# A nanobody interface on an Agrobacterium DUF3768 protein

An arginine projects from a β-strand of the DUF3768 domain-containing protein of the Agrobacterium tumefaciens complex, offering a binder a positive charge, hydrogen-bond donors and a long aliphatic stem. The nanobody examined here lay across this residue and the surrounding strands, loops and helices.

Target sequence: MGCAFKQNISGNAAGRAAAIREKNDAFRKSLSSGRVVLTPGVTNLNADHQRAVISGMKDFDDFSTDNDPYGEHDFGAVTVEDAVFFWKIDYYDLDLQFGSSDPADDDVTCRVLTIMRADEY

Starting nanobody: QVQLVESGGGLAKPGGSLRLSCVATGTFYYNLAPGWYRQAPGKDRELVAEIVIIIEFNYADSVKGRFTISRDDAKNAVYLQMSDLKSEDTAVYYCNILVLDKPRYPHGLKNYWGQGTRVTVSS

Predicted structure:
């Protein structure tokens, strides 16, 4: 279902980060709780290649303090047929005009997942 | 600028079918998340169907198995085939697209809506 699903979250800053991570993981794997954007470097791939990039993104779990220092699971890289692709979740307001005032709050946040070639980053 | 023109709404009987069309015109970089939304009187606008990626679609639970979204990139068109229509499908139906305004990250986003086409299902 697009943006504007409600989900109650409580907690301090650490609990907020964990809640953000849970929402990002759910969105990345389901593609159903936000908006998904494919750049030309991805849309120009044939269908099997696109499937491989998307599957690699859904299966990604190599988060570390080097590539995910805040623990939000909002960015990663996958390599398919010697090409590197990035995926990134950005947090917008519901109208997609400004950044979200609270990424842990679905009442004010629309997640946008961008899937791109590394050279489009 | 992008303009969206919807058509195909109208009056149907329960169990009937309609096909909605949405044609995008103008200059845009990419049509990334085409979808259909609907708004019944006194209710919030809700997602009906969207194309997420080439092999992934989302449908509202209330329309699964009855409605089908599709696209024709040569015509810059998005369609909603509605079958087995019910009175609760009565609403104004809106086409929506999300467009990149930059070729590189951060890409910038623009969100476009059509003006709506009314669907009425009455016994």
């Amino acid at each position: 279902m697009g943006c504007a699903f409600k989900q109650n979250i409580s907690g301090n800053a650490a609990g907020r980060a964990a809640a953000i991570r849970e929402k990002n993981d759910a969105f990345r794997k389901s593609l159903s709780s936000g908006r998904v954007v494919l750049t030309p470097g991805v849309t120009n791939l044939n269908a099997d290649h696109q499937r491989a990039v998307i599957s690699g993104m859904k299966d990604f779990d190599d988060f570390s303090t080097d590539n995910d220092p805040y623990g939000e699971h909002d960015f990663g890289a996958v390599t398919v047929e010697d090409a590197v692709f990035f995926w990134k979740i950005d947090y917008y307001d519901l109208d997609l005009q400004f950044g979200s005032s609270d990424p842990a709050d679905d009442d004010v946040t629309c997640r946008v997942l961008t899937i791109m070639r590394a050279d489009e980053y | 600028q992008v303009q969206l023109v919807e058509s195909g709404g109208g009056l149907a009987k329960p169990g009937g079918s309609l096909r909605l069309s949405c044609v995008a015109t103008g200059t845009f970089y990419y049509n990334l998340a085409p979808g259909w939304y609907r708004q019944a009187p006194g209710k919030d606008r809700e997602l009906v169907a969207e194309i997420v990626i080439i092999i992934e679609f989302n449908y509202a639970d209330s329309v699964k198995g009855r409605f089908t979204i599709s696209r024709d990139d040569a015509k810059n068109a998005v369609y909603l085939q509605m079958s087995d229509l019910k009175s609760e499908d009565t609403a104004v139906y809106y086409c929506n697209i999300l467009v990149l305004d930059k070729p590189r990250y951060p890409h910038g986003l623009k969100n476009y809506w059509g003006q709506g086409t009314r669907v009425t299902v009455s016994s």

All structures and outcomes reflect a computational prediction of the interface rather than an experiment. Residues are numbered sequentially along each chain, not by an antibody scheme. Each variant was made from the template, the best nanobody up to that point.

## CDR3 and the target's strands

The first variant was Y29F/L98Y. Binder Y29 had no steady partner, whereas L98 rested against target R35, V37 and L96. Predicted binding was greatly reduced, and the nanobody could not be placed reliably. Tyrosine may have been too bulky for the leucine's space, although the substitutions were not separated.

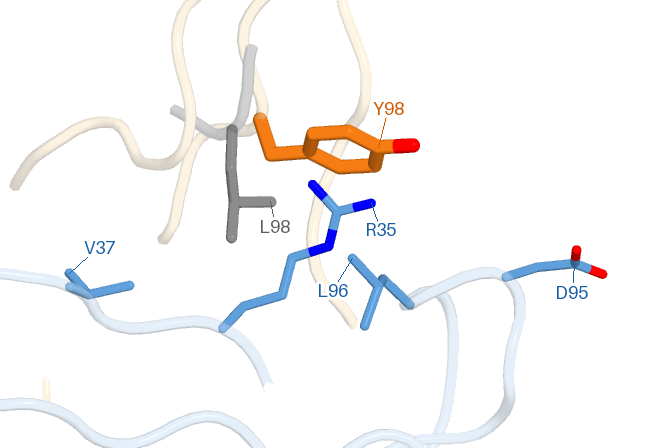
L98Y beside target R35, V37 and L96, with the old side chain gray, the new one orange and target residues blue. Dashes in these pictures mark polar contacts in a single prediction; the text follows the consensus of the predictions, so the two can differ.

Y29R/L98I altered the same free tyrosine and packed leucine. Computed binding went down sharply. Binder I98 kept target R35 and L96 but lost V37, and CDR2 gave up contacts with target S32 and K58. Both results would fit a site that needed leucine's shape, though a role for binder Y29 could not be excluded.

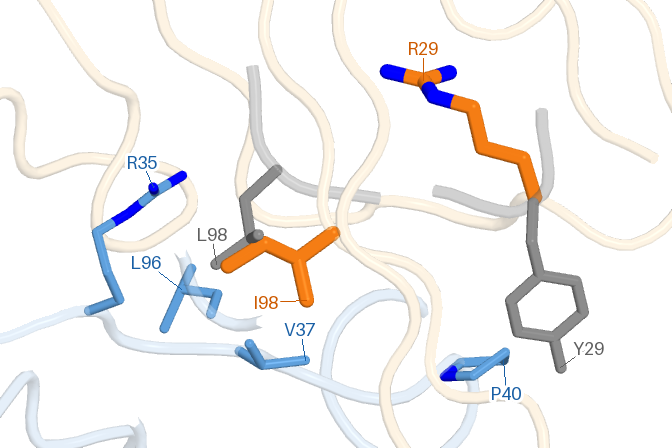
Y29R/L98I with target R35, V37, P40 and L96.

In Y105Q/L109F, the original tyrosine had hydrogen-bonded to target K88, D90 and the E120 backbone and touched M116 and Y121; the leucine had met target Y92 and V112. The predicted loss was large. No dependable pose emerged, perhaps because one position lost a useful ring while the other became crowded.

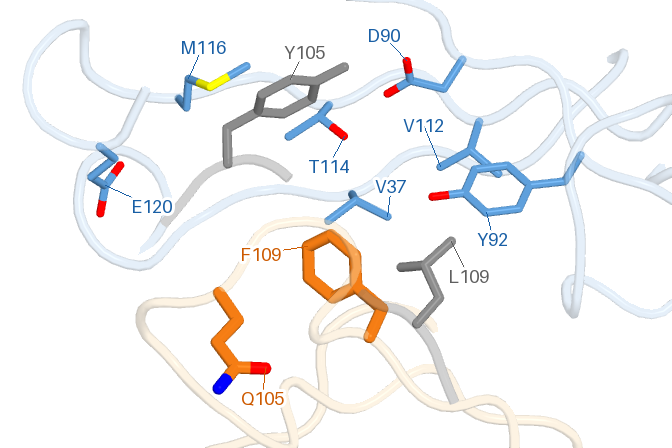
Y105Q/L109F laid onto the earlier pose, near target D90, Y92, V112 and M116.

## CDR1, CDR2 and the rim of the site

Y30F/I55V changed binder Y30, which lacked a stable contact, and I55, which leaned on the target's helical R51. Predicted binding was essentially unchanged, and the template stayed. The valine still met R51, and the phenylalanine reached target T39 and P40, but this added packing brought no evident net benefit.

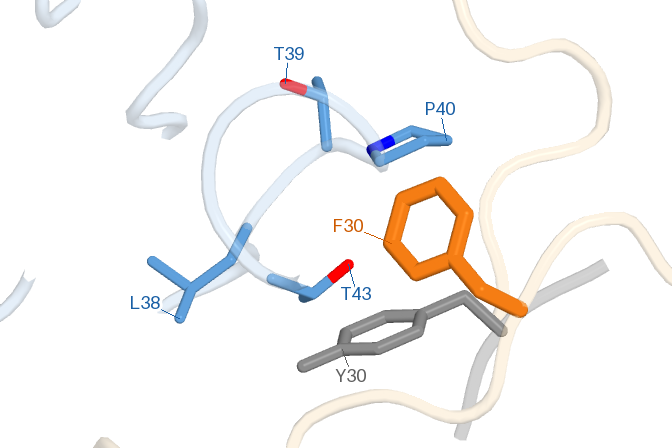
Y30F beside target L38, T39, P40 and T43.

Within CDR2, I53T/N58K replaced an isoleucine touching target L38 and I54 and an asparagine touching target S32. The modelled interaction got stronger, and this variant became the template. Threonine kept both partners, while lysine hydrogen-bonded to the target backbone at L31, S32 and G34. Its long reach and terminal amine plausibly suited that loop's carbonyls. Binder E50 also gained a salt bridge to target R35, so the gain may have had several sources.

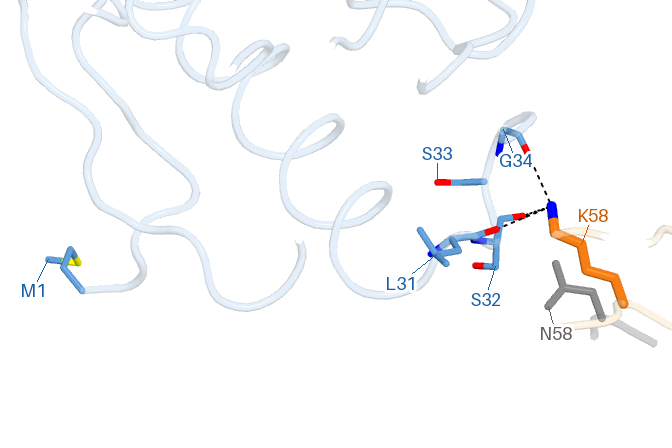
N58K beside target L31, S32, S33 and G34.

Next came Y30H/R104H/L109I. Binder Y30 now lay on target L38 and P40, R104 engaged target D119 and E120, and L109 met target Y92 and V112. Computed binding stayed about level, and the variant was set aside. Binder H30 bonded to the target's L38 backbone and H104 preserved the arginine's contacts, but I109 only grazed its neighbours. Gains and losses may have cancelled.

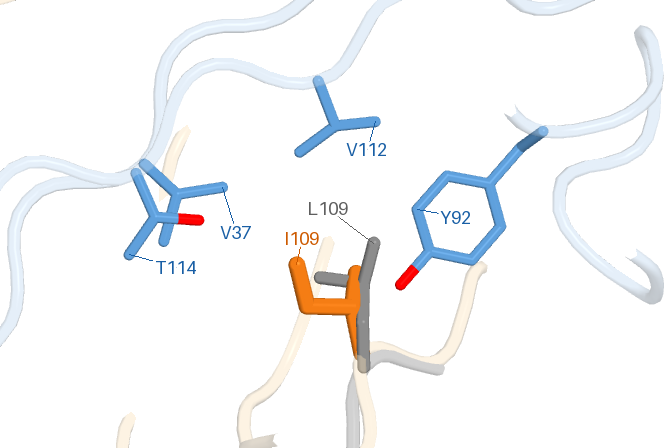
L109I among target V37, Y92, V112 and T114.

## Charged residues of the target's strands

E50R/N96K/P103I replaced two partners of target R35, the salt-bridging glutamate and a hydrogen-bonding asparagine, along with a proline that skimmed target E120. The modelled interaction became much weaker, leaving no reliable placement. Repulsion between R35 and two new positive charges was a likely cause, though removing the proline could also have disturbed CDR3.

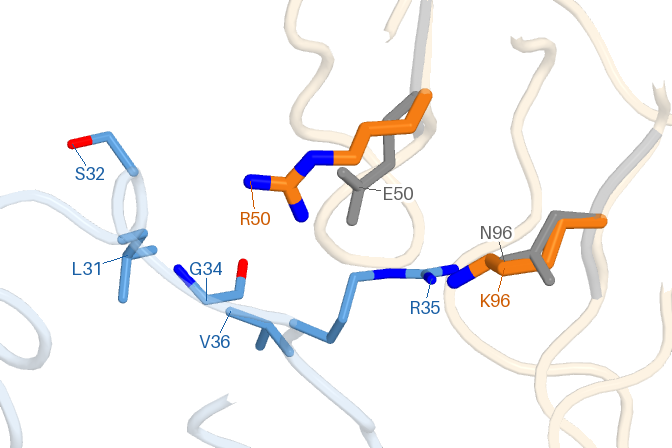
E50R/N96K laid onto the earlier pose, around target G34, R35 and V36.

Y30H/Y105R exchanged the tyrosine on target L38 and P40 and the one spanning target K88, D90, M116 and Y121. Predicted binding was reduced. The histidine retained P40, but the arginine merely brushed K88, suggesting that a flexible cation could not replace the ring's broad packing.

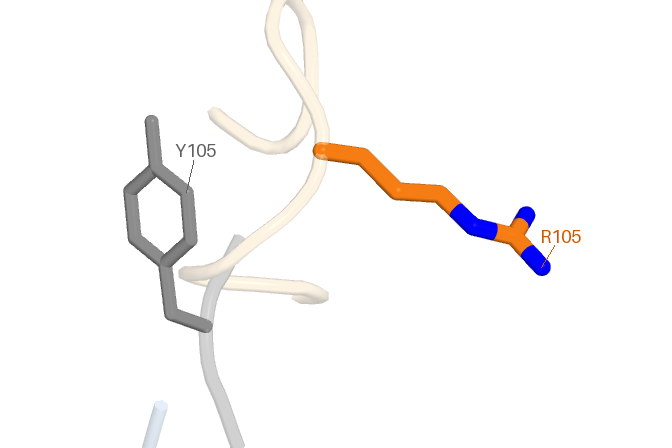
Y105R with the old binder laid onto the new pose and no target residue close enough to draw.

## Around target L31 and the adjoining strand

In L32N/V52M, the binder's leucine had touched target V37, and its valine target L31 and V36. Computed binding went up, and both substitutions were carried forward. The pose shifted: binder N32 formed a backbone-to-backbone hydrogen bond with target L38, methionine kept the valine's partners, and the backbone of binder I54 bonded to target Q50. The benefit may have come from this reseating as a whole.

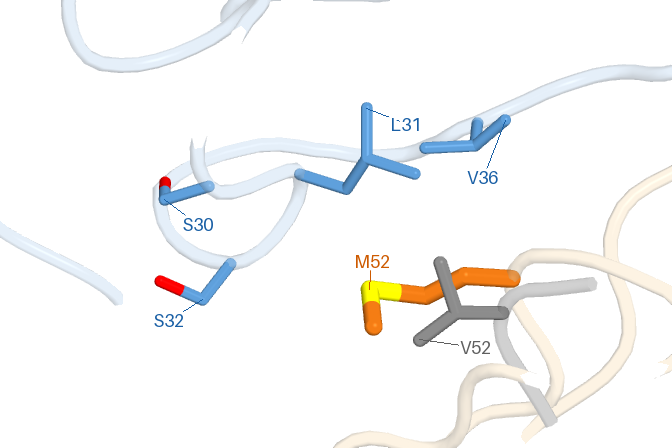
V52M beside target S30, L31, S32 and V36.

I55L/E56L/R104H replaced an isoleucine on target R51, a glutamate salt-bridged to target K58 and an arginine by then resting on target Y121. The result was a predicted gain and a new template. Binder L55 stayed on R51, L56 met target L31, and H104 had no lasting contact. Binder N32 now touched target V37 and bonded to the L38 backbone through its side chain. Covering the nonpolar L31 may have outweighed the salt bridge, but no substitution was tested alone.

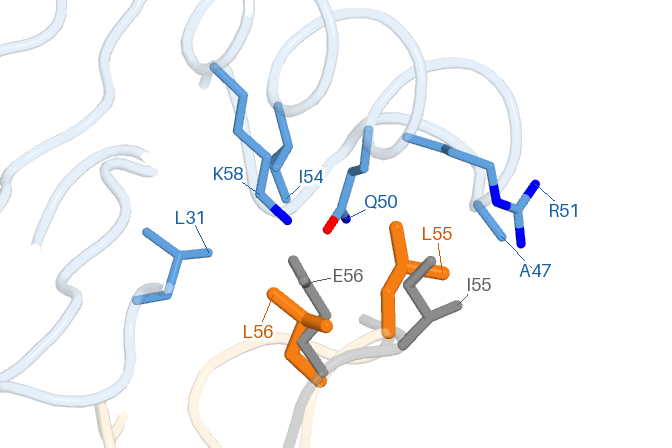
I55L/E56L with target L31, R51, I54 and K58.

## The CDR3 tip and the CDR1 edge

In this template, binder Y30 touched target T43, while Y105 lay across target D90, Y91, Y92 and G99 and bonded to the Y91 backbone. Y30F/Y105D replaced both, and predicted binding fell steeply. The phenylalanine made only glancing contacts and the aspartate held none. A short acid probably could not cover this surface, and target D90 may have repelled it.

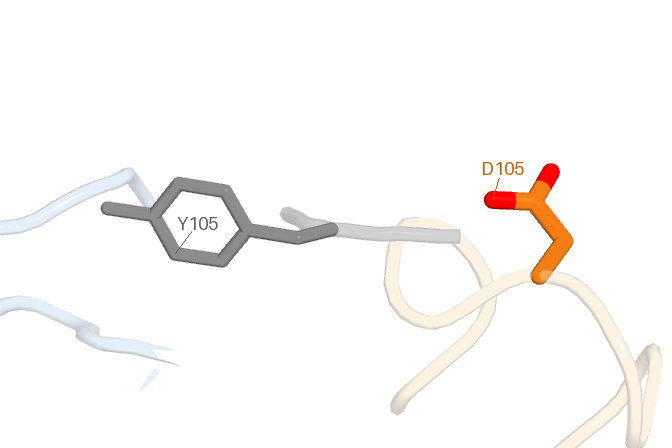
Y105D with the old binder laid onto the new pose and no target residue within drawing range.

A33S/Y105R/N111A changed the same CDR3 tyrosine, an alanine whose backbone bonded to target R35, and an asparagine engaging target L96 and the D95 backbone. A large predicted loss followed. In a shifted pose, serine kept the R35 bond, alanine kept only L96, and arginine scarcely reached target E120. Losing the ring and the D95 bond together may have loosened CDR3.

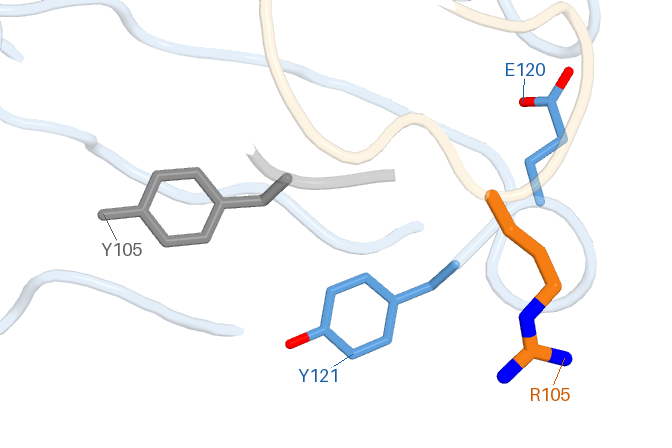
Y105R near target E120 and Y121, with the old binder laid onto the new pose.

Y30H/A33S was confined to CDR1, at the residues meeting target T43 and R35. The modelled interaction got weaker. Serine added a bond to the target's V36 backbone, but histidine hardly reached T43, and binder N32 lost target V37 and L38. The new hydrogen bond apparently did not repay the disruption beside it.

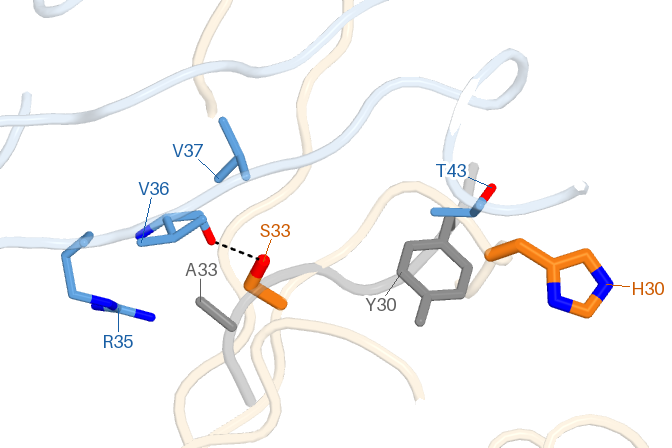
Y30H/A33S with target R35, V36, V37 and T43.

Y30H/Y105R was then made on this template, removing the rings on target T43 and the D90–Y92 surface. Computed binding dropped greatly. Histidine moved to target P40, and arginine made only faint contact with target K88, whose like charge may have discouraged a closer approach.

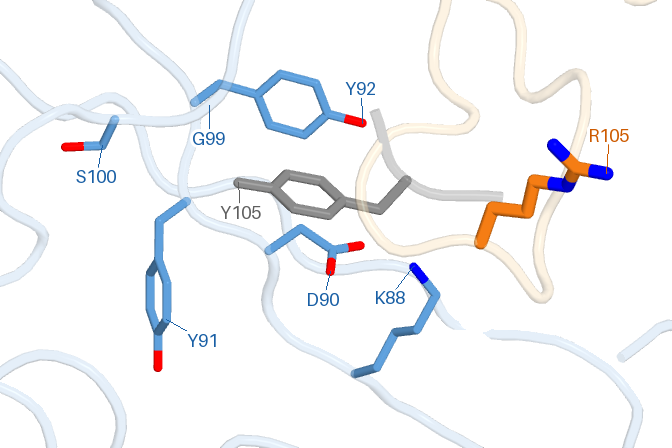
Y105R with target K88, D90, Y91 and Y92.

Y30H/M52V/Y105R combined that pair with a return to valine at binder M52, which had touched target L31. Predicted binding was again much reduced. Valine met target V36 instead, histidine skimmed target T43, and arginine found no steady partner. Since the pair already carried a large loss, the valine's effect could not be judged.

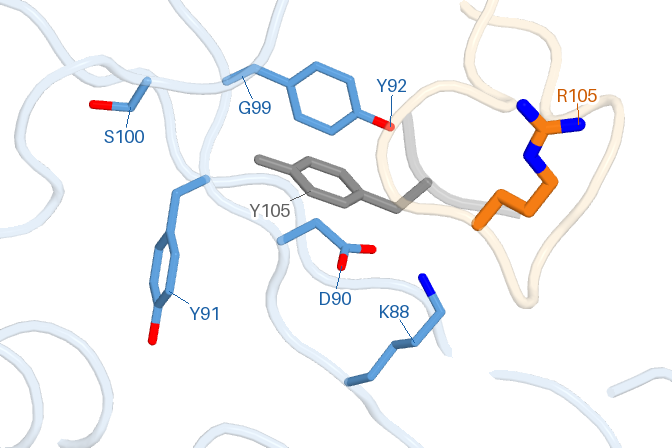
Y105R shown with target D90, Y92, G99 and S100.

Y105R/L109I altered the tyrosine on target D90–Y92 and the leucine on target V37, Y92 and V112. The modelled interaction was far weaker. Here arginine did form a salt bridge with D90, while isoleucine lost V37. Charge pairing therefore seemed insufficient to replace the lost packing.

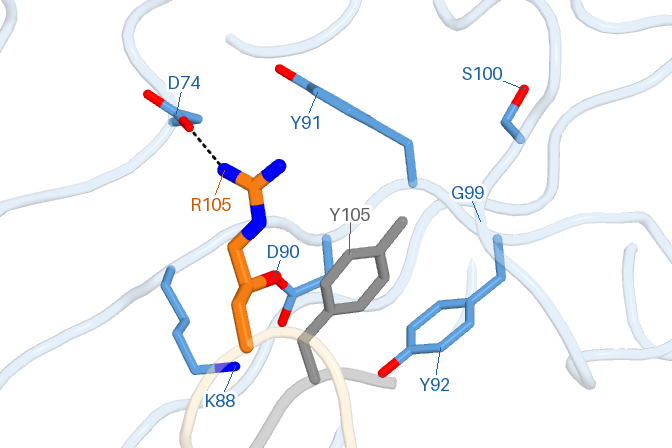
Y105R among target D74, K88, D90 and Y92.

Y105R/N111A replaced that tyrosine and the asparagine bonded to the target's D95 backbone, leaving the CDR1 sequence intact. The predicted loss was large. The pose shifted, arginine only grazed target K88, and alanine retained just target L96. Binder Y30 and N32 also lost their contacts, suggesting that CDR3 helped to position CDR1.

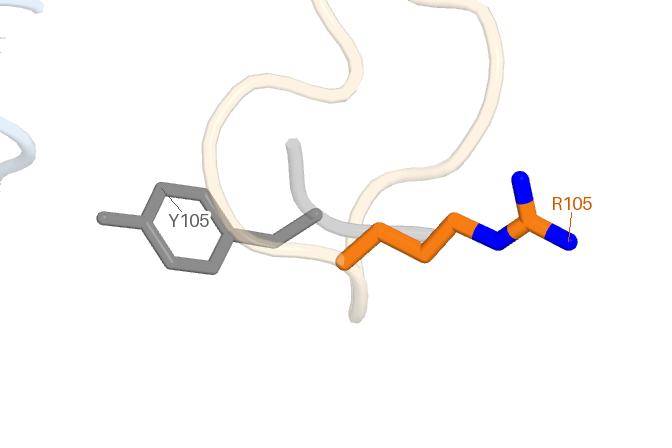
Y105R with the old binder laid onto the new pose, without target residues near enough to show.

## The interface as a whole

The best design carried L32N/V52M/I53T/I55L/E56L/N58K/R104H. Its predicted binding was greatly improved over the start, and its interface was modelled with confidence.

Final nanobody: QVQLVESGGGLAKPGGSLRLSCVATGTFYYNNAPGWYRQAPGKDRELVAEIMTILLFKYADSVKGRFTISRDDAKNAVYLQMSDLKSEDTAVYYCNILVLDKPHYPHGLKNYWGQGTRVTVSS

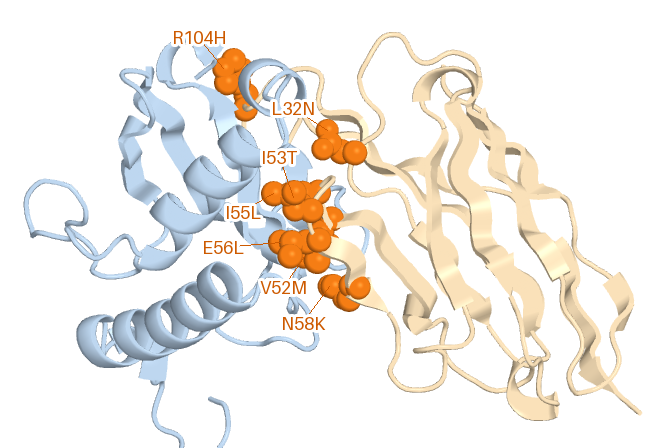
The final complex, with the target pale blue, the binder pale orange and side chains that differ from the start as orange spheres.

The predictions favored a binder that surrounded target R35 with an acid at position 50, an amide at 96, leucine at 98 and the backbone of 33. In CDR3, they favored tyrosine at 105 over target D90–Y92, leucines at 100 and 109 on target V37, and asparagine at 111 beside target D95. Every variant lacking binder Y105 showed a predicted loss, although each carried other substitutions too.

In CDR2, the preferred combination placed nonpolar side chains at 52 and 56 on target L31, threonine, isoleucine and leucine at 53–55 along the target helix, and lysine at 58 against the target's S32 backbone. In CDR1, it included an asparagine at 32 bonded to the target's L38 backbone. Binder position 104 needed no steady contact. The predictions disfavored combinations that put positive charges beside target R35, replaced the ring at binder 105 with glutamine, aspartate or arginine, reshaped binder L98, or introduced serine at binder 33.